Q: The target is a DUF3349 domain-containing protein from Actinomycetes, possibly just one domain of it: MPTVPALEPQWLRETLAQVRAAYPGGIPDGDLDVVLAALWEGCSDRNFALVVETLTGVDRHVAYGVHVVAAARTASRERQRVAWVHAALAEHGWDPDAP

The starting binder is an antibody Fv, numbered sequentially along each chain: VH: QVQLVQSGAEVRKPGASVKVSCKASGDTLSHLIISWVRQAPGQGLEWMGSIVVKYGITAYAQKFQGRVTITADESTSTAYMELSSLRSEDTAIYYCARTAPLTKSMDSWGKGTLVTVSS VL: DIQMTQSPSTLSASIGDRVTITCRASEGISNYLAWYQQKPGKAPKLLIYKASTLQSGAPSRFSGSGSGTDFTLTISSLQPDDFATYYCQQGGTIPLTFGGGTKLEIK

A model of the two together, with the target as the first chain:
């Protein structure tokens, strides 16, 4: 079976590595929506869909149509939780303002 | 690695307000989260609220909602806690602490600021 | 809000004793539990985070265990420097909450 890291863009592999570093035991089920919202705020919708596909197995075209809307809603409704997740990701090198 | 320096002791009368500062210095200061914890004489520790300094996003304990305002200045890495409508029960040591984003453990503490509220 | 129940409230022990302090959360907090030591007139000091991870600089005689709702701080061999009040604190959800404290006194 082909390895996902060998076929993925470098930015995606780095983002996923940063998420795994922040959540070494995995993302708790109750936190997935907030983690996705934080990542959505730092990605284009297209790049976010790739992140969702890689993290969850959901087809990227479904993620683009469904998960983008859900992430935007969560980012608006859960500003406190999202800000703490941003701080956690940033501790592990994630910088949404970087090229 | 992060050091927190708090402003000096304060004396206030009931009904007044007090504002305590907490300046962070040291290595990794990006995305700093500061919590405020108070301790009345002979009592335990009580979380008042936190701020994510970069975004100005706060959370408050329900007990202090409406009386506490936590702010920050990202450019100086300084957080502030203002407590209004002071009562004698607010006499306490007020600590600031750097808070880890996921575990929410407080791994660096200021020395505390004594606030005395007396007639 | 998650209530943290810490016991005992006061503990007397002799140098060299194995000491155990417990902390119970009213709801599951996974392993998001910290232990602090506080000496009179001083700020609290982080000893353990993530239930069982020893903070850098903390003595190896301190250990933590537990997950979910029930947590334990253990001092394997009590030293004179360990007289203090110990607090647990949950980080599983905001608002953050502390246990009521355990005052450890030497016998």
């Amino acid at each position: 079976m082909p390895t996902v890291p060998a076929l993925e863009p470098q930015w995606l592999r780095e983002t996923l590595a940063q998420v795994r570093a922040a959540y070494p035991g995995g993302i708790p089920d109750g936190d997935l929506d907030v983690v996705l919202a934080a990542l959505w705020e730092g990605c284009s919708d297209r790049n976010f869909a790739l992140v969702v596909e890689t993290l969850t197995g959901v087809d990227r075209h479904v993620a683009y149509g469904v998960h983008v809307v859900a992430a935007a809603r969560t980012a608006s409704r859960e500003r406190q939780r999202v800000a703490w997740v941003h701080a956690a990701l940033a501790e592990h090198g994630w910088d949404p303002d970087a090229p | 690695q992060v050091q927190l320096v708090q402003s000096g002791a304060e004396v206030r009368k009931p009904g007044a307000s007090v504002k305590v500062s907490c300046k962070a210095s040291g290595d990794t200061l990006s995305h700093l989260i500061i919590s405020w914890v108070r301790q009345a004489p002979g009592q335990g520790l009580e979380w008042m609220g936190s701020i994510v300094v970069k975004y100005g996003i706060t959370a408050y304990a329900q007990k202090f909602q409406g009386r506490v305002t936590i702010t920050a200045d990202e450019s100086t890495s300084t957080a502030y806690m203002e407590l209004s409508s002071l009562r004698s029960e607010d006499t306490a040591i007020y600590y600031c602490a750097r808070t880890a984003p996921l575990t929410k453990s407080m791994d660096s503490w200021g020395k505390g600021t004594l606030v005395t509220v007396s007639s | 809000d998650i209530q943290m129940t810490q016991s005992p409230s006061t503990l007397s022990a002799s140098i060299g004793d194995r000491v155990t302090i417990t902390c119970r959360a009213s709801e599951g907090i996974s392993n998001y539990l910290a232990w602090y030591q506080q000496k009179p007139g001083k700020a609290p000091k982080l000893l353990i985070y993530k239930a069982s991870t020893l903070q850098s600089g903390a003595p190896s005689r301190f250990s933590g265990s537990g997950s979910g709702t029930d947590f334990t701080l253990t001092i394997s061999s009590l030293q004179p420097d360990d007289f203090a009040t110990y607090y647990c604190q949950q980080g599983g959800t905001i608002p953050l909450t502390f246990g009521g404290g355990t005052k450890l006194e030497i016998k």

Where does it sit?

A: On a mostly helical surface running from target Arg79 to His92, with a neighbouring patch between Ala21 and Asp31. Heavy-chain Ile33, Ser50, Val52, Thr99 and Lys104 join light-chain Ile94 around target Trp84, while heavy-chain Arg98 forms a salt bridge with target Glu91. All structures and outcomes here come from computation, not measurement. Each variant is compared with the template, the best design up to that point.

Q: Take heavy-chain V53I + light-chain G92R, in CDR-H2 and CDR-L3. Neither original residue holds a steady contact. What happens?

A: The variant is a better predicted binder and becomes the template. Light-chain Arg92 forms a salt bridge with target Asp31 and hydrogen-bonds to the Asp29 backbone, and light-chain Tyr32 now meets target Pro28. Heavy-chain Ile53 stays out of contact. A long, positive side chain reaching an acidic patch is the likely explanation, though the changes are not separated.

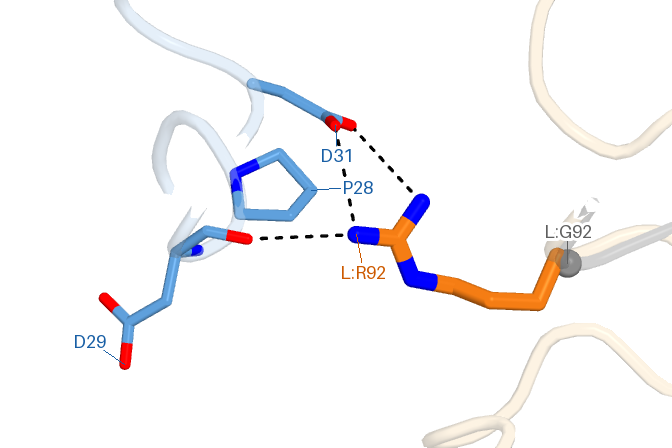
Light-chain G92R with target Pro28, Asp29 and Asp31, showing the old side chain in gray, the new in orange and target residues in blue. Each close-up shows one of several predicted models, with close polar atoms joined by dashes; the text follows the consensus of the predictions, so the two can differ.

Q: Heavy-chain Leu102, in CDR-H3, rests against target Ala22, Tyr23 and Ala88. What does L102T do?

A: The ranking hardly moves, so the template stays. Threonine keeps Tyr23, loses Ala88 and hydrogen-bonds to the Ala22 backbone. The polar bond may roughly offset the lost hydrophobic contact.

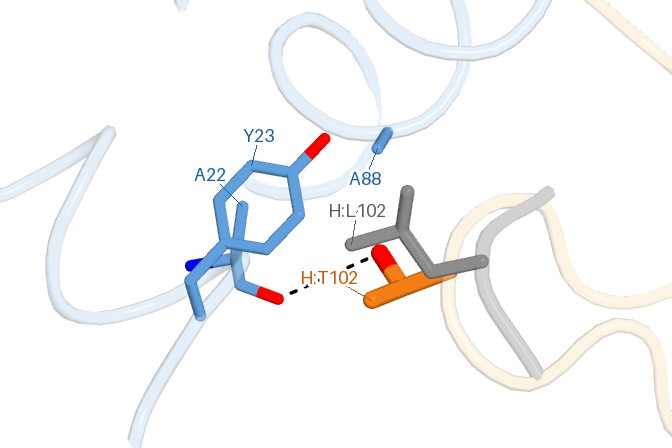
Heavy-chain L102T with target Ala22, Tyr23 and Ala88.

Q: And heavy-chain I57L + light-chain T93N? Ile57, in CDR-H2, lies against target Arg79, Gln80 and Ala83; Thr93, in CDR-L3, has no lasting contact.

A: The modelled interaction gets much weaker, and the pair is dropped. Leu57 retains only Arg79, and Asn93 adds no contact. Leucine branches farther from the backbone than isoleucine and may fit this helix less well despite its equal size.

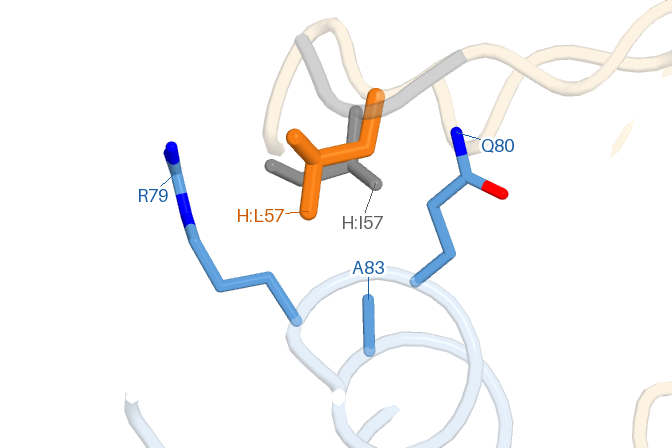
Heavy-chain I57L with target Arg79, Gln80 and Ala83.

Q: What about heavy-chain H31Y + I57L? His31, in CDR-H1, touches target Ala87 and Ala90.

A: This ranks far worse and is set aside. Tyr31 keeps both alanines and adds target His86, to which heavy-chain Tyr55 now hydrogen-bonds. But Leu57 again loses Gln80 and Ala83. As the change shared by two large setbacks, I57L is the main suspect.

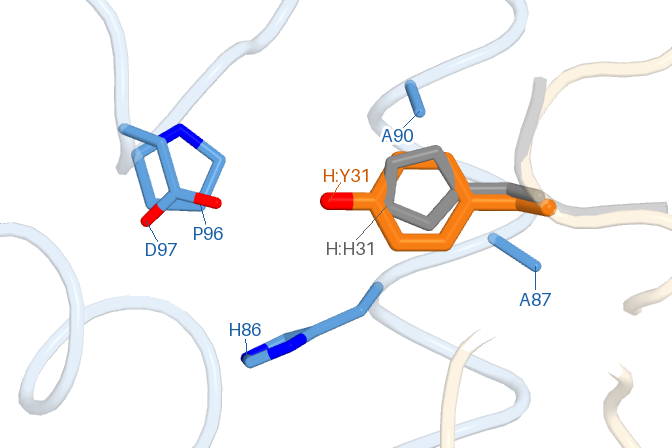
Heavy-chain H31Y with target His86, Ala87, Ala90, Pro96 and Asp97.

Q: Suppose the pair is heavy-chain H31Y + L102T, replacing the histidine on target Ala87 and Ala90 and the leucine on Ala22, Tyr23 and Ala88.

A: The predicted effect is neutral, and neither is kept. Tyr31 and Tyr55 make the same new contacts with target His86, while Thr102 touches only Tyr23. Tyrosine therefore seems tolerated, which adds to the case against I57L, but extra contacts do not guarantee a better ranking.

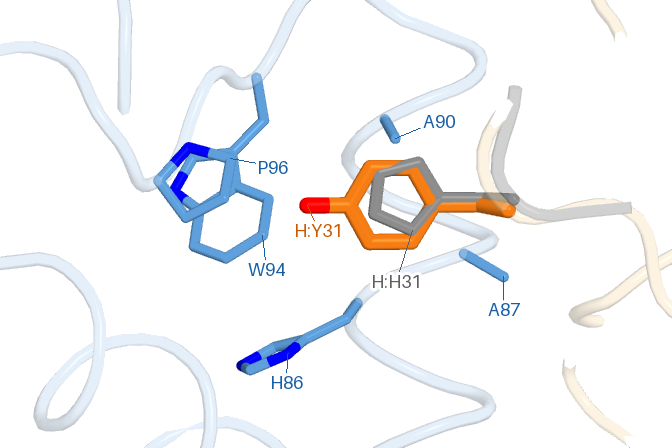
Heavy-chain H31Y with target His86, Ala87, Ala90, Trp94 and Pro96.

Q: How does heavy-chain L32P + light-chain T93N fare? Neither Leu32, in CDR-H1, nor Thr93 steadily touches the target.

A: It is a poorer predicted binder and is not adopted. The replacements make no steady contacts either, so contacts do not explain it. Proline could distort the loop between heavy-chain His31 and Ile33, but T93N may share the blame.

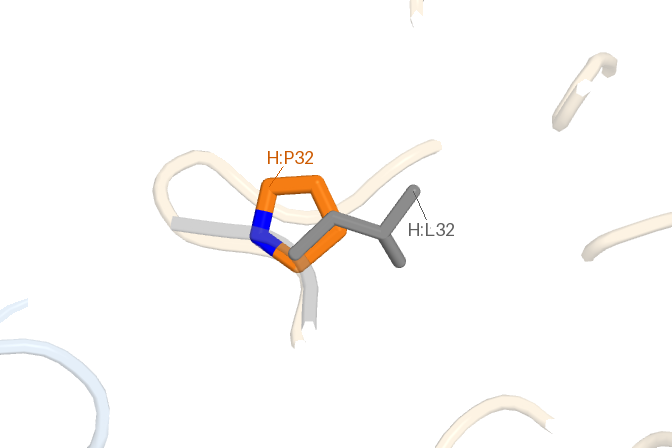
Heavy-chain L32P, with no target residue near enough to draw.

Q: In CDR-H3, heavy-chain Thr99 touches target Trp84, and Pro101 lies on Ala87, Ala88 and Glu91. What comes of T99L + P101M?

A: The predicted effect is strongly negative, so both are discarded. The variant cannot be placed reliably on the target, leaving its contacts unknown. Leucine might crowd Trp84, and losing proline might loosen the loop.

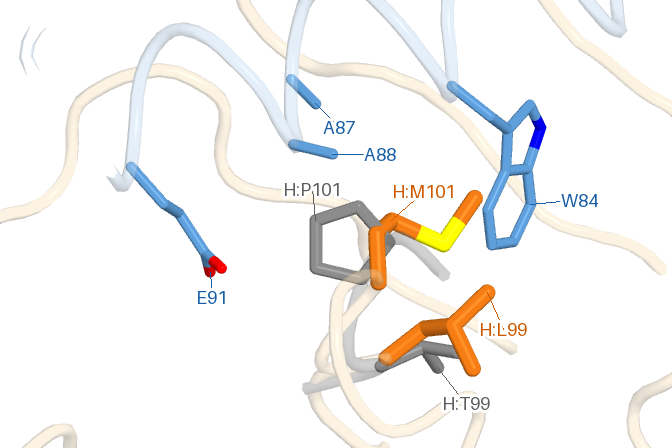
Heavy-chain T99L + P101M laid onto the template's pose, with target Trp84, Ala87, Ala88 and Glu91.

Q: Heavy-chain Ile33, in CDR-H1, contacts target Trp84 and Ala87. What follows from I33G?

A: The modelled interaction gets weaker, and isoleucine stays. Glycine only grazes Trp84. Heavy-chain Pro101 picks up that tryptophan, but light-chain Ile94 loses it and light-chain Tyr32 loses target Pro28. Removing the side chain probably leaves a gap that this template accommodates poorly.

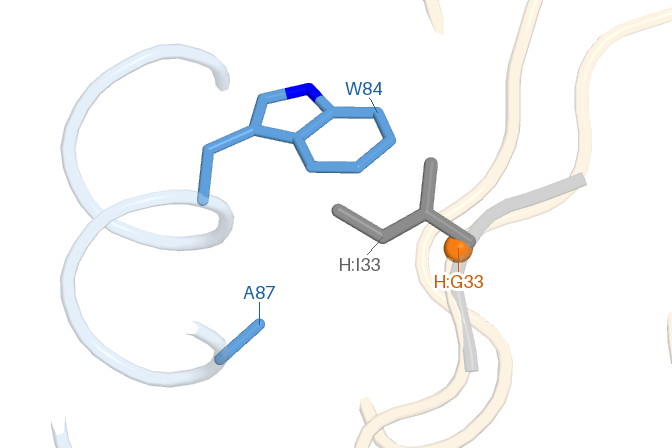
Heavy-chain I33G with target Trp84 and Ala87.

Q: Heavy-chain Lys54, in CDR-H2, has no regular partner on the target. Does K54R matter?

A: It ranks about the same and is not carried forward. Arginine finds no partner either, as might be expected when one positive side chain replaces another outside the contact surface.

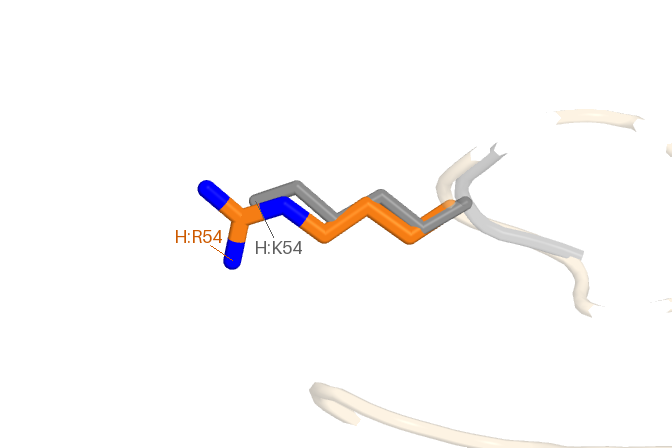
Heavy-chain K54R, with no target residue within drawing range.

Q: In the template, heavy-chain Thr58 of CDR-H2 only brushes target Gln80. What about T58P?

A: Predicted binding is essentially unchanged, as is the template. Proline brushes Gln80 too, and heavy-chain Val52 loses contact with target Trp84. The loop appears to accept a more rigid residue here.

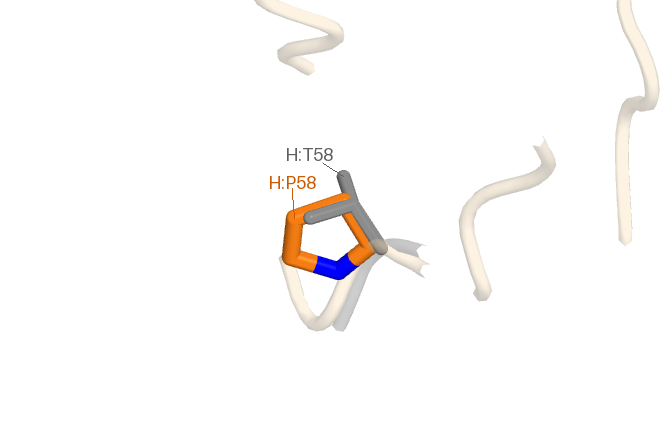
Heavy-chain T58P, with no target residue close enough to show.

Q: And heavy-chain T58P + light-chain P95F? Pro95, in CDR-L3, has no steady target contact.

A: That ranks better, and both changes enter the template. The Pro58 backbone hydrogen-bonds to target Gln80, while Phe95 just skims it. Light-chain Ile94 gains target Gln80 and Arg81, although heavy-chain Leu102 loses Ala88. Since T58P alone is neutral, P95F seems to matter, alone or with it, perhaps by repositioning Ile94.

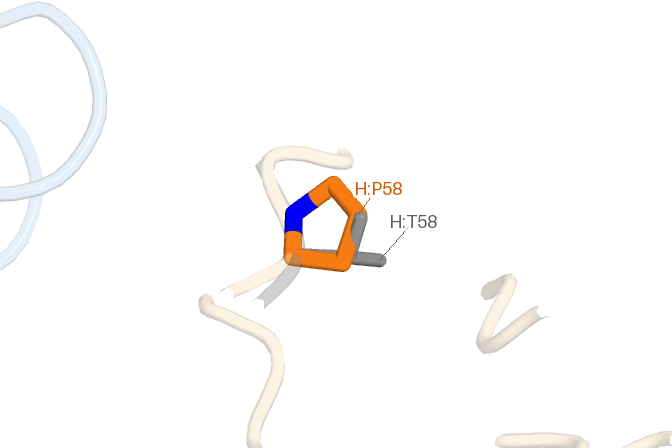
Heavy-chain T58P, with no target residue near enough to appear.

Q: On this template, consider heavy-chain I33G + A59S. Ile33 still meets target Trp84 and Ala87, and Ala59, in CDR-H2, grazes Gln80.

A: There is little predicted effect, and the pair is left out. Gly33 scarcely reaches Trp84, and Ser59 has no steady contact. Heavy-chain Pro58 loses its hydrogen bond and light-chain Ile94 loses Trp84, while heavy-chain Leu102 regains target Ala88. The contacts do not make clear why glycine is tolerated now; the different template or A59S may compensate.

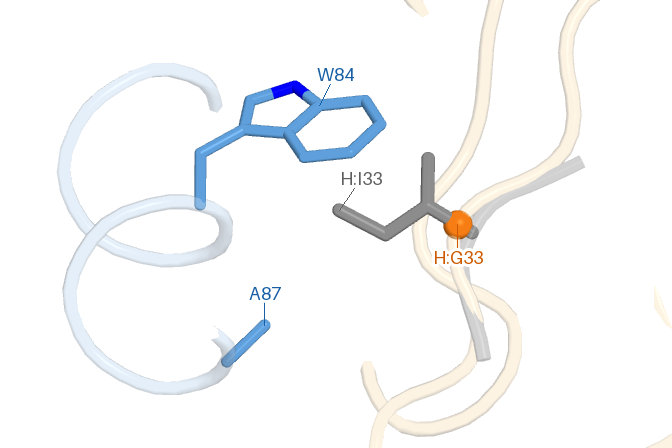
Heavy-chain I33G with target Trp84 and Ala87.

Q: What does heavy-chain T99Y do, at the threonine beside target Trp84?

A: It gives a far poorer predicted binder and is not kept. No trustworthy arrangement of the complex emerges. Both variants that enlarge this residue end that way, suggesting little spare room beside the tryptophan.

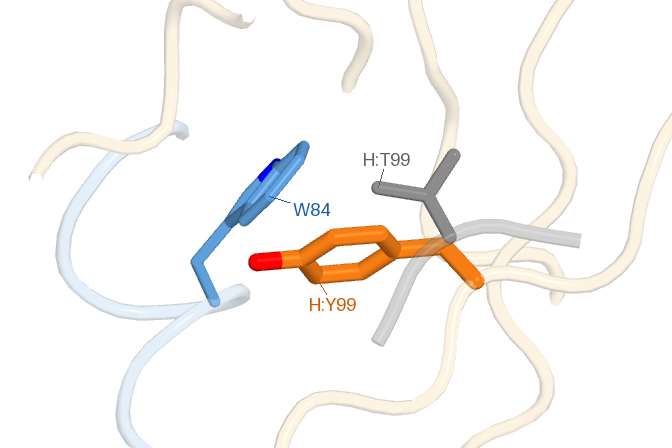
Heavy-chain T99Y with target Trp84.

Q: Heavy-chain Leu102 now touches only target Tyr23. What is the outcome of L102T here?

A: The modelled interaction gets stronger, and the change joins the template. Thr102 rests on target Ala22, hydrogen-bonds to Glu91 and His92, and bonds to Glu91 through its backbone as well. Light-chain Arg92 also gains target Pro28. The same change is neutral on the earlier template, so context evidently matters: here leucine has less to lose, and the hydroxyl seems placed to reach polar partners.

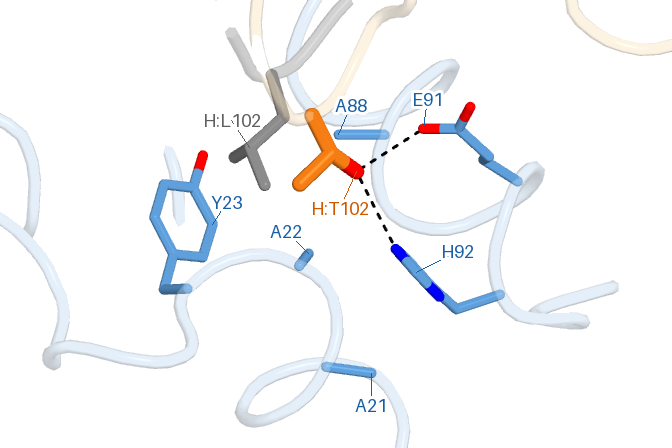
Heavy-chain L102T with target Ala21, Ala22, Tyr23, Ala88, Glu91 and His92.

Q: What of heavy-chain T102A + light-chain R92Y? Thr102 makes the contacts just described, and Arg92 engages target Pro28, Asp29 and Asp31.

A: The predicted effect is negative, so the template stands. Ala102 loses the hydrogen bonds and only skims target Ala22 and Ala88. Tyr92 keeps the bond to the Asp29 backbone but loses Pro28 and the Asp31 salt bridge, and heavy-chain Ile57 loses target Ala83. Removing either the hydroxyl or the charge could account for the decline.

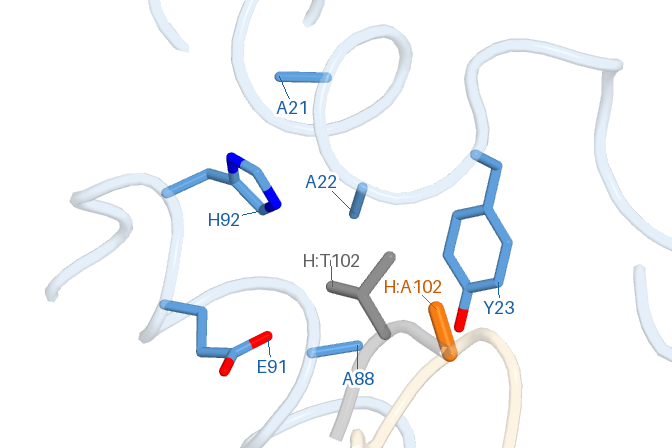
Heavy-chain T102A with target Ala21, Ala22, Tyr23, Ala88, Glu91 and His92.

Q: Heavy-chain Ser50, in CDR-H2, touches target Trp84, and light-chain Tyr32, in CDR-L1, touches Pro28. How does S50W + Y32F rank?

A: Far worse, and neither change is retained. Trp50 contacts target Gln80 and Trp84, and the heavy-chain Pro101 backbone gains a hydrogen bond to Trp84. However, heavy-chain Val52 loses Trp84, and light-chain Phe32 and Arg92 both lose Pro28. The bulky ring may crowd the site, though the missing tyrosine hydroxyl could also contribute.

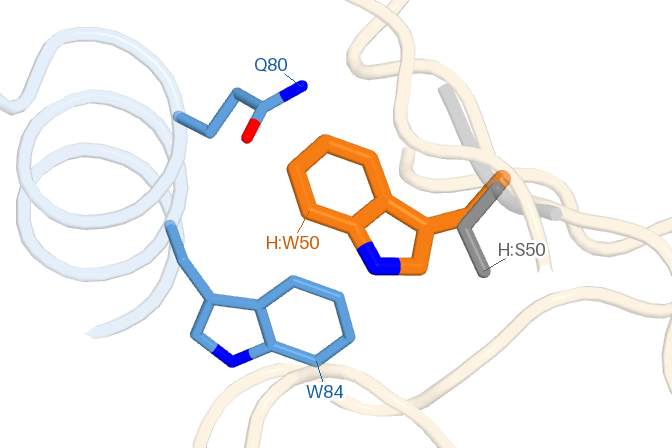
Heavy-chain S50W with target Gln80 and Trp84.

Q: Heavy-chain Lys104, in CDR-H3, lies against target Trp84. What happens with K104R?

A: The variant ranks worse, so lysine remains. Arginine still touches Trp84, but heavy-chain Thr102 gives up its hydrogen bonds to target Glu91 and His92, gaining only Ala88. The broader end of arginine may shift the loop, even though the charge is conserved.

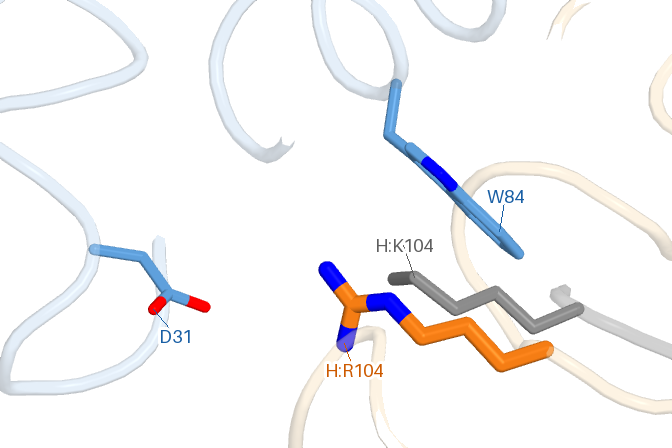
Heavy-chain K104R with target Asp31 and Trp84.

Q: Which design is best overall?

A: The one carrying heavy-chain V53I + T58P + L102T and light-chain G92R + P95F. It ranks far better than the start, with a confidently predicted interface, though real binding is unknown. Its sequence is: VH: QVQLVQSGAEVRKPGASVKVSCKASGDTLSHLIISWVRQAPGQGLEWMGSIVIKYGIPAYAQKFQGRVTITADESTSTAYMELSSLRSEDTAIYYCARTAPTTKSMDSWGKGTLVTVSS VL: DIQMTQSPSTLSASIGDRVTITCRASEGISNYLAWYQQKPGKAPKLLIYKASTLQSGAPSRFSGSGSGTDFTLTISSLQPDDFATYYCQQGRTIFLTFGGGTKLEIK

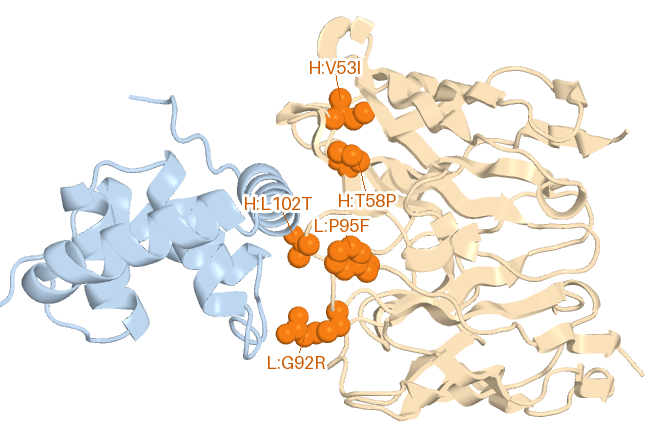
The whole final complex, with the target in pale blue, the binder in pale orange and side chains that differ from the start as orange spheres.

Q: What does this target want from a binder?

A: The predictions favor a close fit around target Trp84: small residues at heavy-chain 50 and 99, lysine at 104, and hydrophobic support from heavy-chain Ile33, Val52 and light-chain Ile94. Along the same helix, they favor isoleucine at heavy-chain 57 and retain Pro101, while position 31 accepts histidine or tyrosine.

At the edges, the preferred design uses polar partners: light-chain Arg92 for target Asp29 and Asp31, heavy-chain Arg98 for Glu91, and heavy-chain Thr102 for Glu91 and His92. That threonine's predicted advantage appears only with heavy-chain Pro58 and light-chain Phe95 in place.

The predictions argue against extra bulk beside Trp84 and against assuming that similar residues are interchangeable at the interface, as heavy-chain I57L and K104R illustrate.